# Nanobody substitutions against a Bacillaceae post-transcriptional regulator

The target is a post-transcriptional regulator from Bacillaceae.

Target sequence, possibly one domain of the protein: MDKASLLKEKLEEVLQSKVDEFHLLGYAGVTKDEIWDCVTSHYKGEWPPLYRLVNDIYTLKATDLMNWLTMGAYRGSIDFGKNSLL

Starting nanobody (VHH), numbered sequentially along the chain: QVQLQESGGGLEQPGGSLRLSCATSGVSLSRLKFGWYRQAPGKQRELVATFISEDWTFYADFVEGRFTISRDNAKNTVYLQMNGLRPEDTAVYYCHARKIDRSRGKSLDYWGQGTQVTVSS

Here is the predicted structure of the unmutated complex.
């Protein structure tokens, strides 16, 4: 099991608490995996201390997550873009 | 309007104890998520402890079992009990609260002005 998977399991309750927060704010489709991917996308192969990782999850704004997901889906469409979405 | 006021800081010797308080006004404590942070000169503000859920509290590794976060809803106050103080615990300690505003669809962050904790070397 790689380090990312171990940390994600260790922080299960933090991620669940954040999912619950976003669902209360009306973002019912948000998942723990999306939160995890958004937060960790900025770590360039170096993991921060655990307290910083927890804080990054805890303070993530819903609008920042939605923007990240929107831009990622748009770029993903272009990356799969053998299709006509150019 | 939510307001936070920290108190209980001061000068201590290594191994000593302090109890920090964060008095909250403007909303019931049950409507807020709380954390304690600290910031030493020239360093980034660091998460110390926060309530994650009713049954789960996060403590930074540097706490090493020496601090306990707690709350008293009747007094609208959150506490940080600090035992076994060390010189590296010297910092300004901040109370942070997050209010989930469901009617506006956003969360709001509030910070106290901080209380100085100094542990002699």
């Amino acid at each position: 099991m790689d380090k990312a998977s171990l940390l994600k399991e260790k922080l299960e309750e933090v991620l669940q608490s954040k999912v619950d927060e976003f669902h209360l704010l009306g973002y019912a489709g948000v998942t723990k995996d999306e939160i995890w991917d958004c937060v960790t996308s900025h770590y360039k192969g170096e993991w921060p201390p655990l307290y910083r990782l927890v804080n990054d999850i805890y303070t993530l704004k819903a609008t920042d997550l939605m923007n990240w997901l929107t831009m990622g889906a748009y770029r993903g469409s272009i990356d799969f873009g053998k299709n006509s979405l150019l | 309007q939510v307001q936070l006021q920290e108190s209980g800081g001061g000068l201590e010797q290594p191994g000593g104890s302090l109890r920090l308080s964060c008095a909250t006004s403007g909303v019931s404590l049950s409507r807020l998520k709380f954390g304690w942070y600290r910031q030493a000169p020239g360093k980034q503000r660091e998460l110390v402890a926060t309530f994650i859920s009713e049954d789960w509290t996060f403590y930074a590794d540097f706490v090493e079992g020496r601090f306990t976060i707690s709350r008293d809803n009747a007094k609208n106050t959150v506490y940080l009990q600090m035992n076994g103080l060390r010189p590296e615990d010297t910092a300004v300690y901040y109370c942070h609260a997050r209010k989930i505003d469901r009617s506006r669809g956003k969360s709001l962050d509030y910070w106290g002005q901080g209380t100085q904790v100094t542990v002699s070397s």

All structures and binding effects described here are computed predictions rather than measurements.

## 1. F58V

Against the target, F58V makes for a much worse predicted binder than the starting design. In CDR2, the binder's F58 rests against target L50, Y51 and V54, a largely hydrophobic helical patch. With valine, no reliable bound arrangement emerges, probably because the short side chain cannot cover the surface that the ring does. The starting sequence remains the working design.

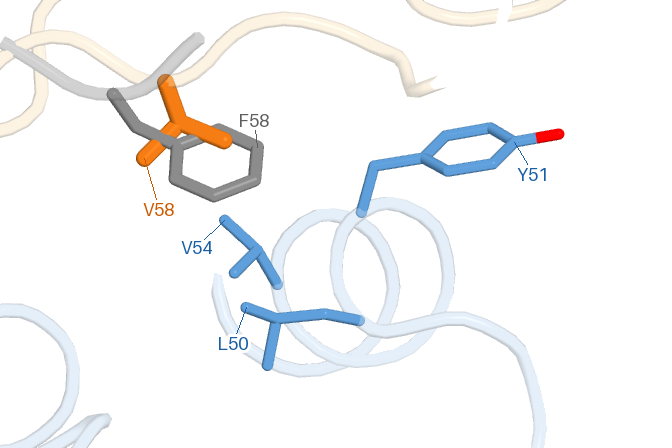
F58V beside target L50, Y51 and V54, with the old side chain in gray, the new one in orange and target residues in blue. The close-ups each come from a single predicted structure, whose polar contacts are dashed; the description keeps to bonds found in a majority of the models.

## 2. F58W

Predicted affinity with F58W is greatly diminished versus the working design. Tryptophan keeps the position aromatic, yet the complex can no longer be modelled with confidence. Its larger double ring may not fit where phenylalanine meets target L50, Y51 and V54. The binder keeps F58.

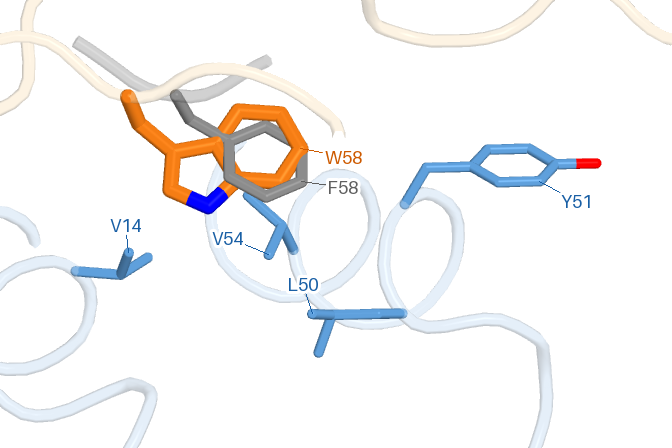
F58W shown with target V14, L50, Y51 and V54.

## 3. T50Y

T50Y sends predicted binding sharply downward. The binder's T50, in CDR2, only grazes target Y58, and the tyrosine variant has no dependable placement on the target. A light contact need not mean spare room: a bulky ring here may crowd the target's own tyrosine. Threonine stays.

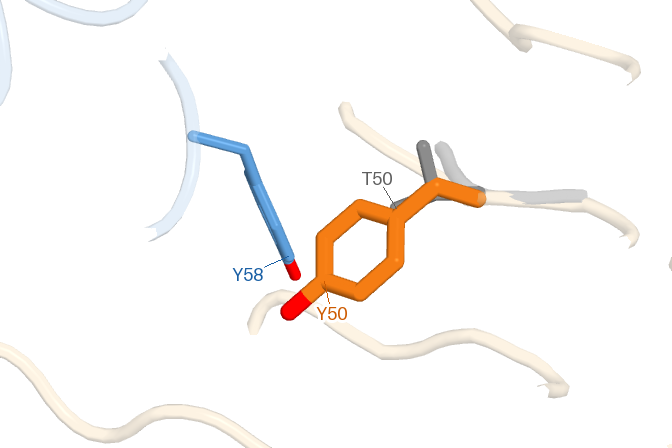
T50Y near target Y58, with the variant superimposed on the working design's pose.

## 4. W56S

With W56S, predicted binding comes out about equal to the working design. In CDR2, W56 hydrogen-bonds to target E13 and lies against both E13 and V14. Serine gives up the packing but still hydrogen-bonds to E13, which suggests that the large ring adds little here. The substitution is not carried forward.

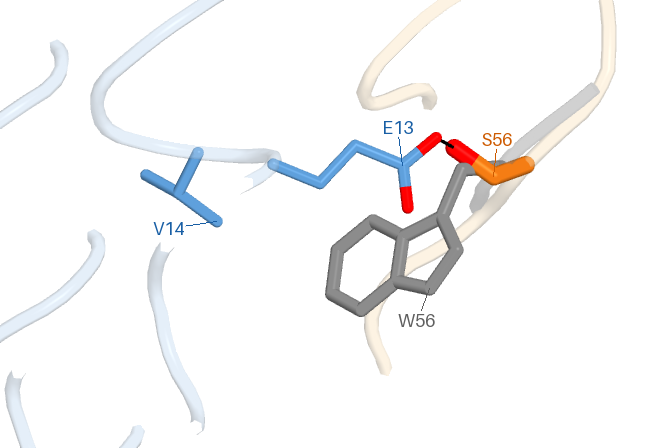
W56S next to target E13 and V14.

## 5. S107K

The modelled interface after S107K is plausibly far less stable. S107 in CDR3 makes only glancing contact with target E21, L25 and K61, and the lysine variant yields no trustworthy complex. A long, positive side chain might be crowded here or repelled by target K61, though neither can be confirmed. Serine is kept.

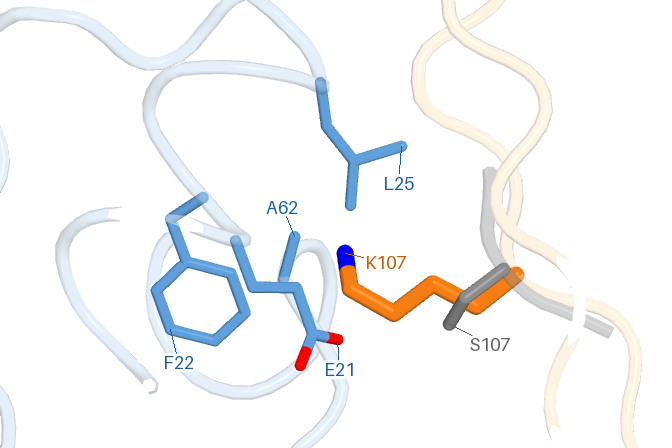
S107K overlaid on the working design's pose, with target E21, F22, L25 and A62.

## 6. I100L

I100L makes for a much better predicted binder. In CDR3, I100 packs against E21 and L25 on a target helix, and leucine keeps both while also reaching L24. The two side chains are equal in size, but leucine branches farther from the backbone, which appears to suit this surface.

Other binder residues gain contacts too: T50 hydrogen-bonds to target Y58, R98 packs against that same tyrosine, and R102 hydrogen-bonds to the backbone of target L24. The benefit may therefore come partly from better seating of the surrounding loops. The I100L variant becomes the working design.

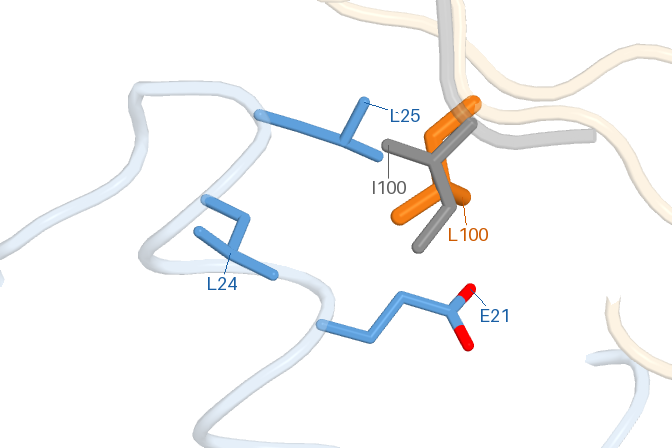
I100L with target E21, L24 and L25.

## 7. I52V

Predicted affinity with I52V is diminished versus the working design. I52 in CDR2 sits against target V14 and forms a backbone hydrogen bond to target S17. Valine retains both and adds contact with target E13, while the binder's framework L47 picks up target V54. These contacts do not explain the decline, although the shorter side chain may fill the space less snugly. I52 stays.

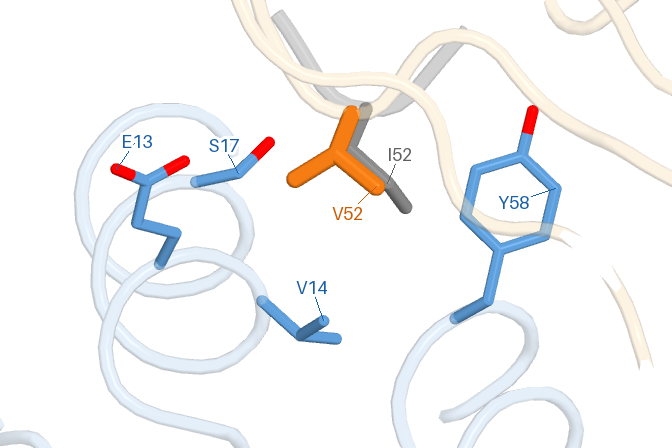
I52V among target E13, V14, S17 and Y58.

## 8. H96L

H96L moves predicted binding steeply downward. In the working design, this CDR3 histidine only brushes target Y58, and leucine does the same. However, the hydrogen bond from binder T50 to that tyrosine disappears. Histidine may help organize the side chains around target Y58 despite little direct contact, and it is retained.

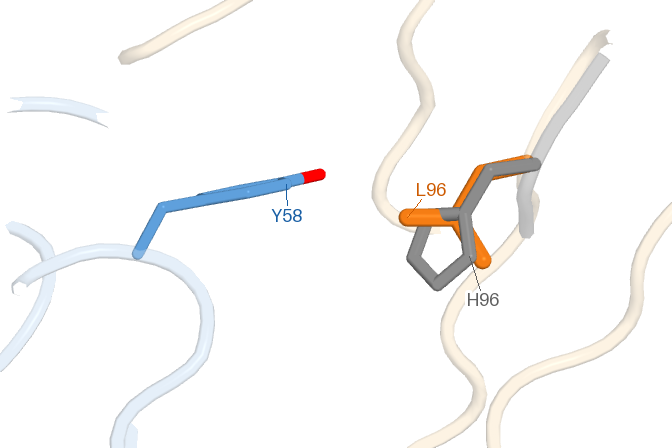
H96L beside target Y58.

## 9. G105M

With G105M, computed binding comes out roughly level with the working design. G105 in CDR3 forms a backbone hydrogen bond to Y27 in a target loop. Methionine preserves it and adds packing against target L25, G26 and Y27. The extra contact brings no clear benefit, perhaps because ordering a flexible side chain has its own cost. Glycine remains.

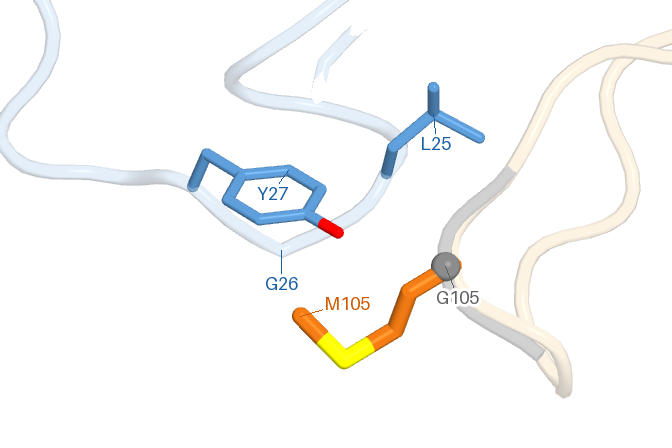
G105M alongside target L25, G26 and Y27.

## 10. D101F

After D101F, the predicted interface is plausibly much less stable. Neither aspartate nor phenylalanine at this CDR3 position does more than skim target L25. The losses are nearby: binder R98 no longer packs against target Y58, and binder R102 loses its hydrogen bond to the backbone of target L24. Aspartate may support the loop shape that positions these arginines, and it stays.

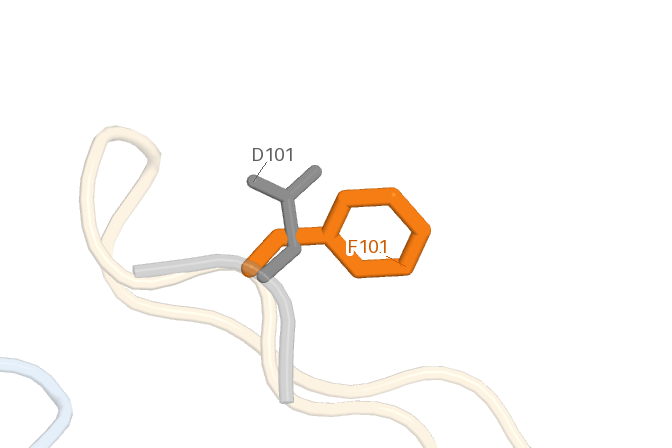
D101F in close-up, with no target residue near enough to be drawn.

## 11. G105V

Against the target, G105V makes for a far worse predicted binder. Valine packs against target Y27 but gives up the backbone hydrogen bond to it. Binder R98 also loses its salt bridge with target E21 and its contact with target Y58, and binder R102 comes away from target L24.

Since methionine is tolerated here, size alone is an unlikely cause. Valine branches right beside the backbone and may disfavor the conformation this loop needs. G105 is kept.

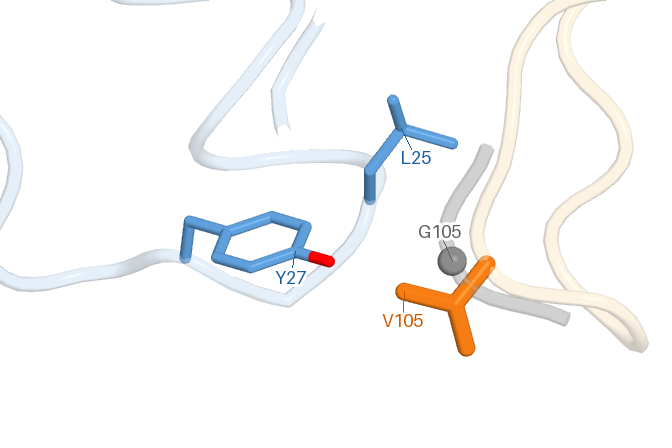
G105V near target L25 and Y27.

## 12. L100N

Expected affinity with L100N is severely diminished. The binder's L100 lies across target E21, L24 and L25, whereas the asparagine variant gives no convincing bound structure. Asparagine resembles leucine in outline, but its polar amide is probably a poor partner for the target's leucines. The working design keeps L100.

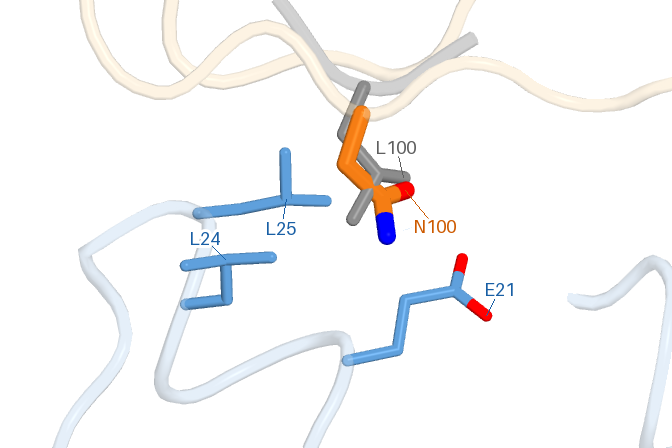
L100N shown with target E21, L24 and L25.

## 13. R102V

R102V shifts predicted binding in neither direction to any clear extent. In CDR3, R102 packs against target L24 and hydrogen-bonds to its backbone, while valine makes only faint contact with target L24 and L25. The arginine's interactions thus seem dispensable, possibly because water satisfies that backbone about as well. The working design is unchanged.

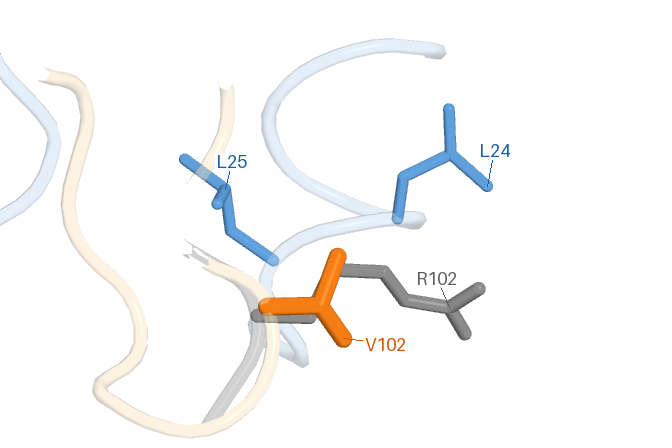
R102V next to target L24 and L25.

## 14. F58H

With F58H, predicted binding comes out far weaker than for the working design. Histidine offers a smaller, more polar ring in place of the one contacting target L50, Y51 and V54, and the binder cannot be placed reliably. Together with valine and tryptophan, this suggests that the patch needs both the size and the hydrophobicity of phenylalanine, which stays.

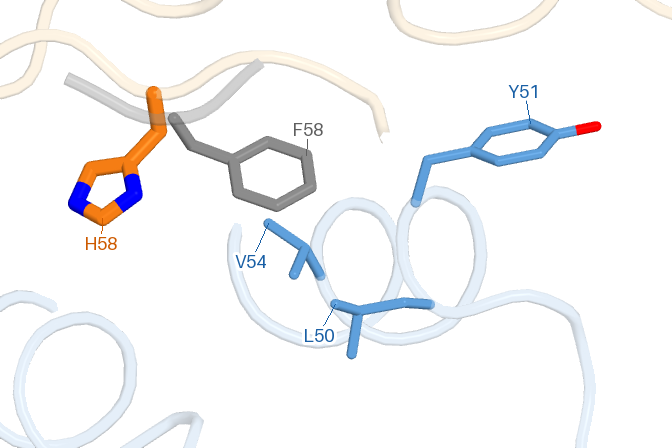
F58H superimposed on the working design's pose, beside target L50, Y51 and V54.

## 15. R102H

The computed interface after R102H is plausibly less stable. Histidine lacks the arginine's hydrogen bond and packing at target L24, and only grazes target L24 and L25. Valine loses the same interactions without a penalty, so the contacts do not account for this result. R102 is retained.

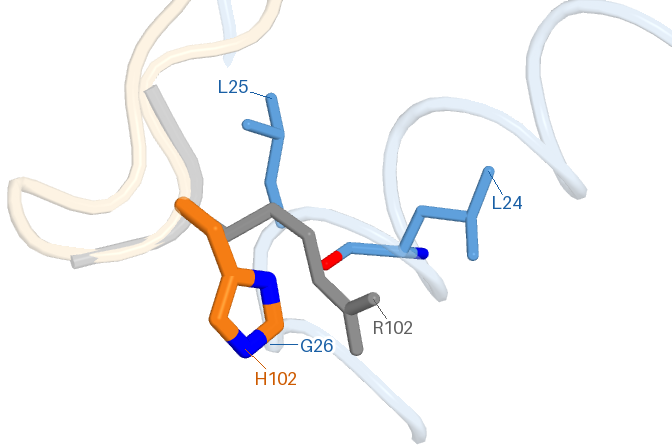
R102H with target L24, L25 and G26.

## 16. L100V

L100V makes for a much poorer predicted binder. Valine still meets target L24 and L25 but no longer reaches E21. Elsewhere, binder K33 gains a hydrogen bond to target S17, and binder K33 and H96 both settle against target Y58.

In exchange, binder T50 loses its hydrogen bond to target Y58, binder G105 its backbone bond to target Y27, and binder D109 its salt bridge with target K61. The shorter side chain seems to reseat the interface less favorably, so leucine stays.

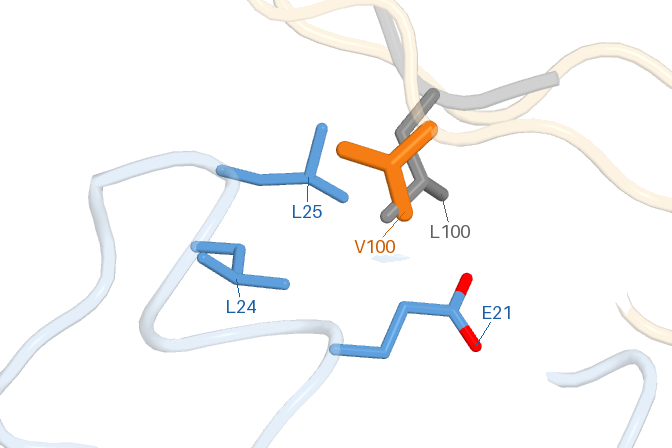
L100V beside target E21, L24 and L25.

## 17. T50Y

Predicted affinity with T50Y, this time in the I100L background, is again greatly diminished. The binder's T50 now hydrogen-bonds to target Y58, and replacing it leaves no credible model of the complex. Tyrosine also carries a hydroxyl, but at the end of a long, rigid side chain that probably cannot fit. T50 remains.

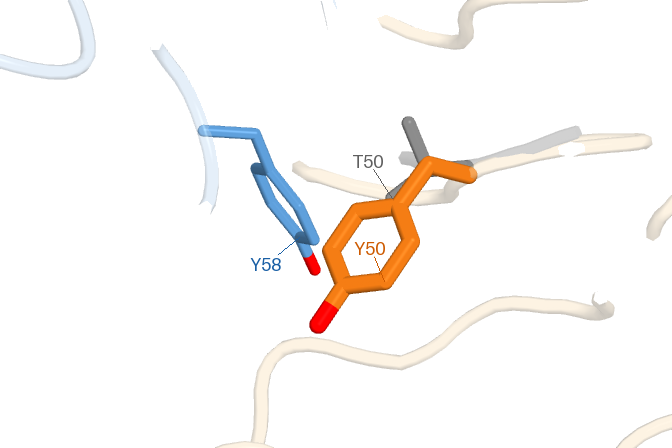
T50Y laid over the working design's pose, with target Y58.

## 18. I52A

I52A drives predicted binding strongly downward. Alanine keeps the backbone hydrogen bond to target S17 but loses the packing against target V14. Binder R98 also loses its salt bridge with target E21 and its contact with target Y58. The decline from isoleucine through valine to alanine suggests that hydrophobic bulk matters at this CDR2 position. Isoleucine is kept.

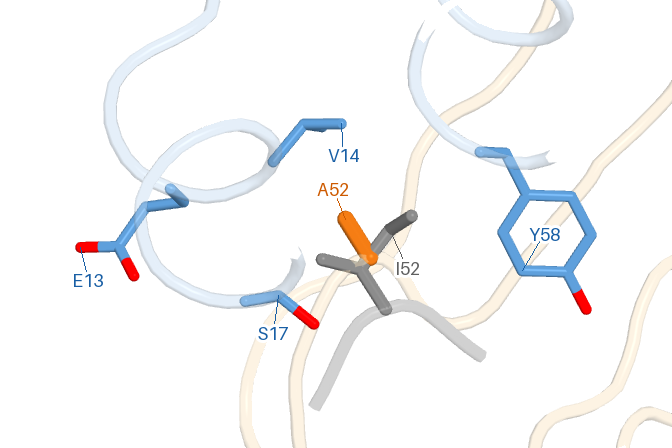
I52A among target E13, V14, S17 and Y58.

## 19. K106D

With K106D, predicted binding comes out stronger than for the working design. K106 in CDR3 hardly contacts target L25. Aspartate engages a different stretch of the target, packing against K61 and A62 and hydrogen-bonding to the backbone of A62 and T63 and to the T63 side chain. A short carboxylate is well suited to accepting such bonds, and its negative charge is probably more welcome than lysine beside target K61.

Binder S107 gains a backbone hydrogen bond to target K61. In CDR1, K33 gains one to target Y58 while losing its salt bridge with target E21. K106D is carried forward.

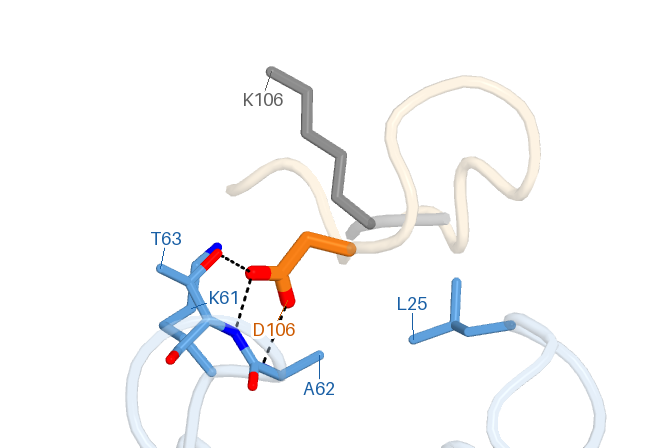
K106D with target L25, K61, A62 and T63.

## What this target wants from a binder

The best variant of the series is I100L/K106D, which has a confidently modelled interface and is predicted to bind far better than the starting design.

Final sequence: QVQLQESGGGLEQPGGSLRLSCATSGVSLSRLKFGWYRQAPGKQRELVATFISEDWTFYADFVEGRFTISRDNAKNTVYLQMNGLRPEDTAVYYCHARKLDRSRGDSLDYWGQGTQVTVSS

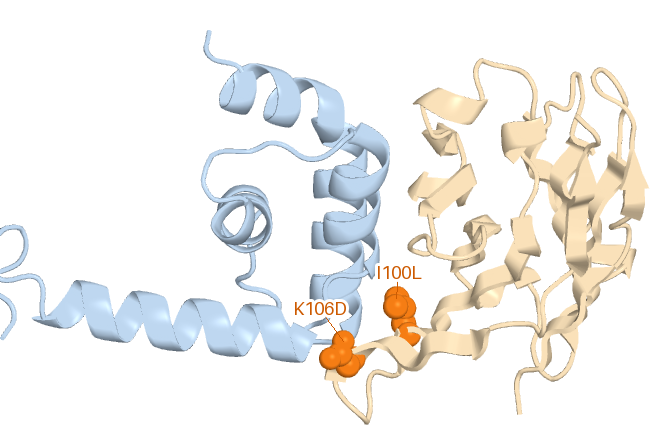
The whole final complex, with the target in pale blue, the binder in pale orange and the substituted side chains L100 and D106 as orange spheres.

The predictions favor closely fitted hydrophobic side chains on the binder: F58 against target L50, Y51 and V54, I52 against target V14, and L100 on the target helix bearing E21 and L24. Around target Y58, they favor keeping the binder's small, polar T50 and nearby H96. Beside target K61 to T63, they favor the short, acidic D106.

In the final model, binder R98 and D109 form salt bridges with target E21 and K61, respectively. Framework residues Y37 and L47 meet target N55, while framework E46, A60 and F62 meet target Y51. No variant tests these positions directly.

The predictions argue against resizing binder F58, shortening I52, making L100 polar or beta-branched, or putting a large ring at T50. In CDR3, they also disfavor H96L, D101F, R102H, G105V and S107K, so lightly contacting positions are not automatically free to change. There is some latitude at binder positions 56, 102 and 105, where serine, valine and methionine, respectively, leave predicted binding about the same.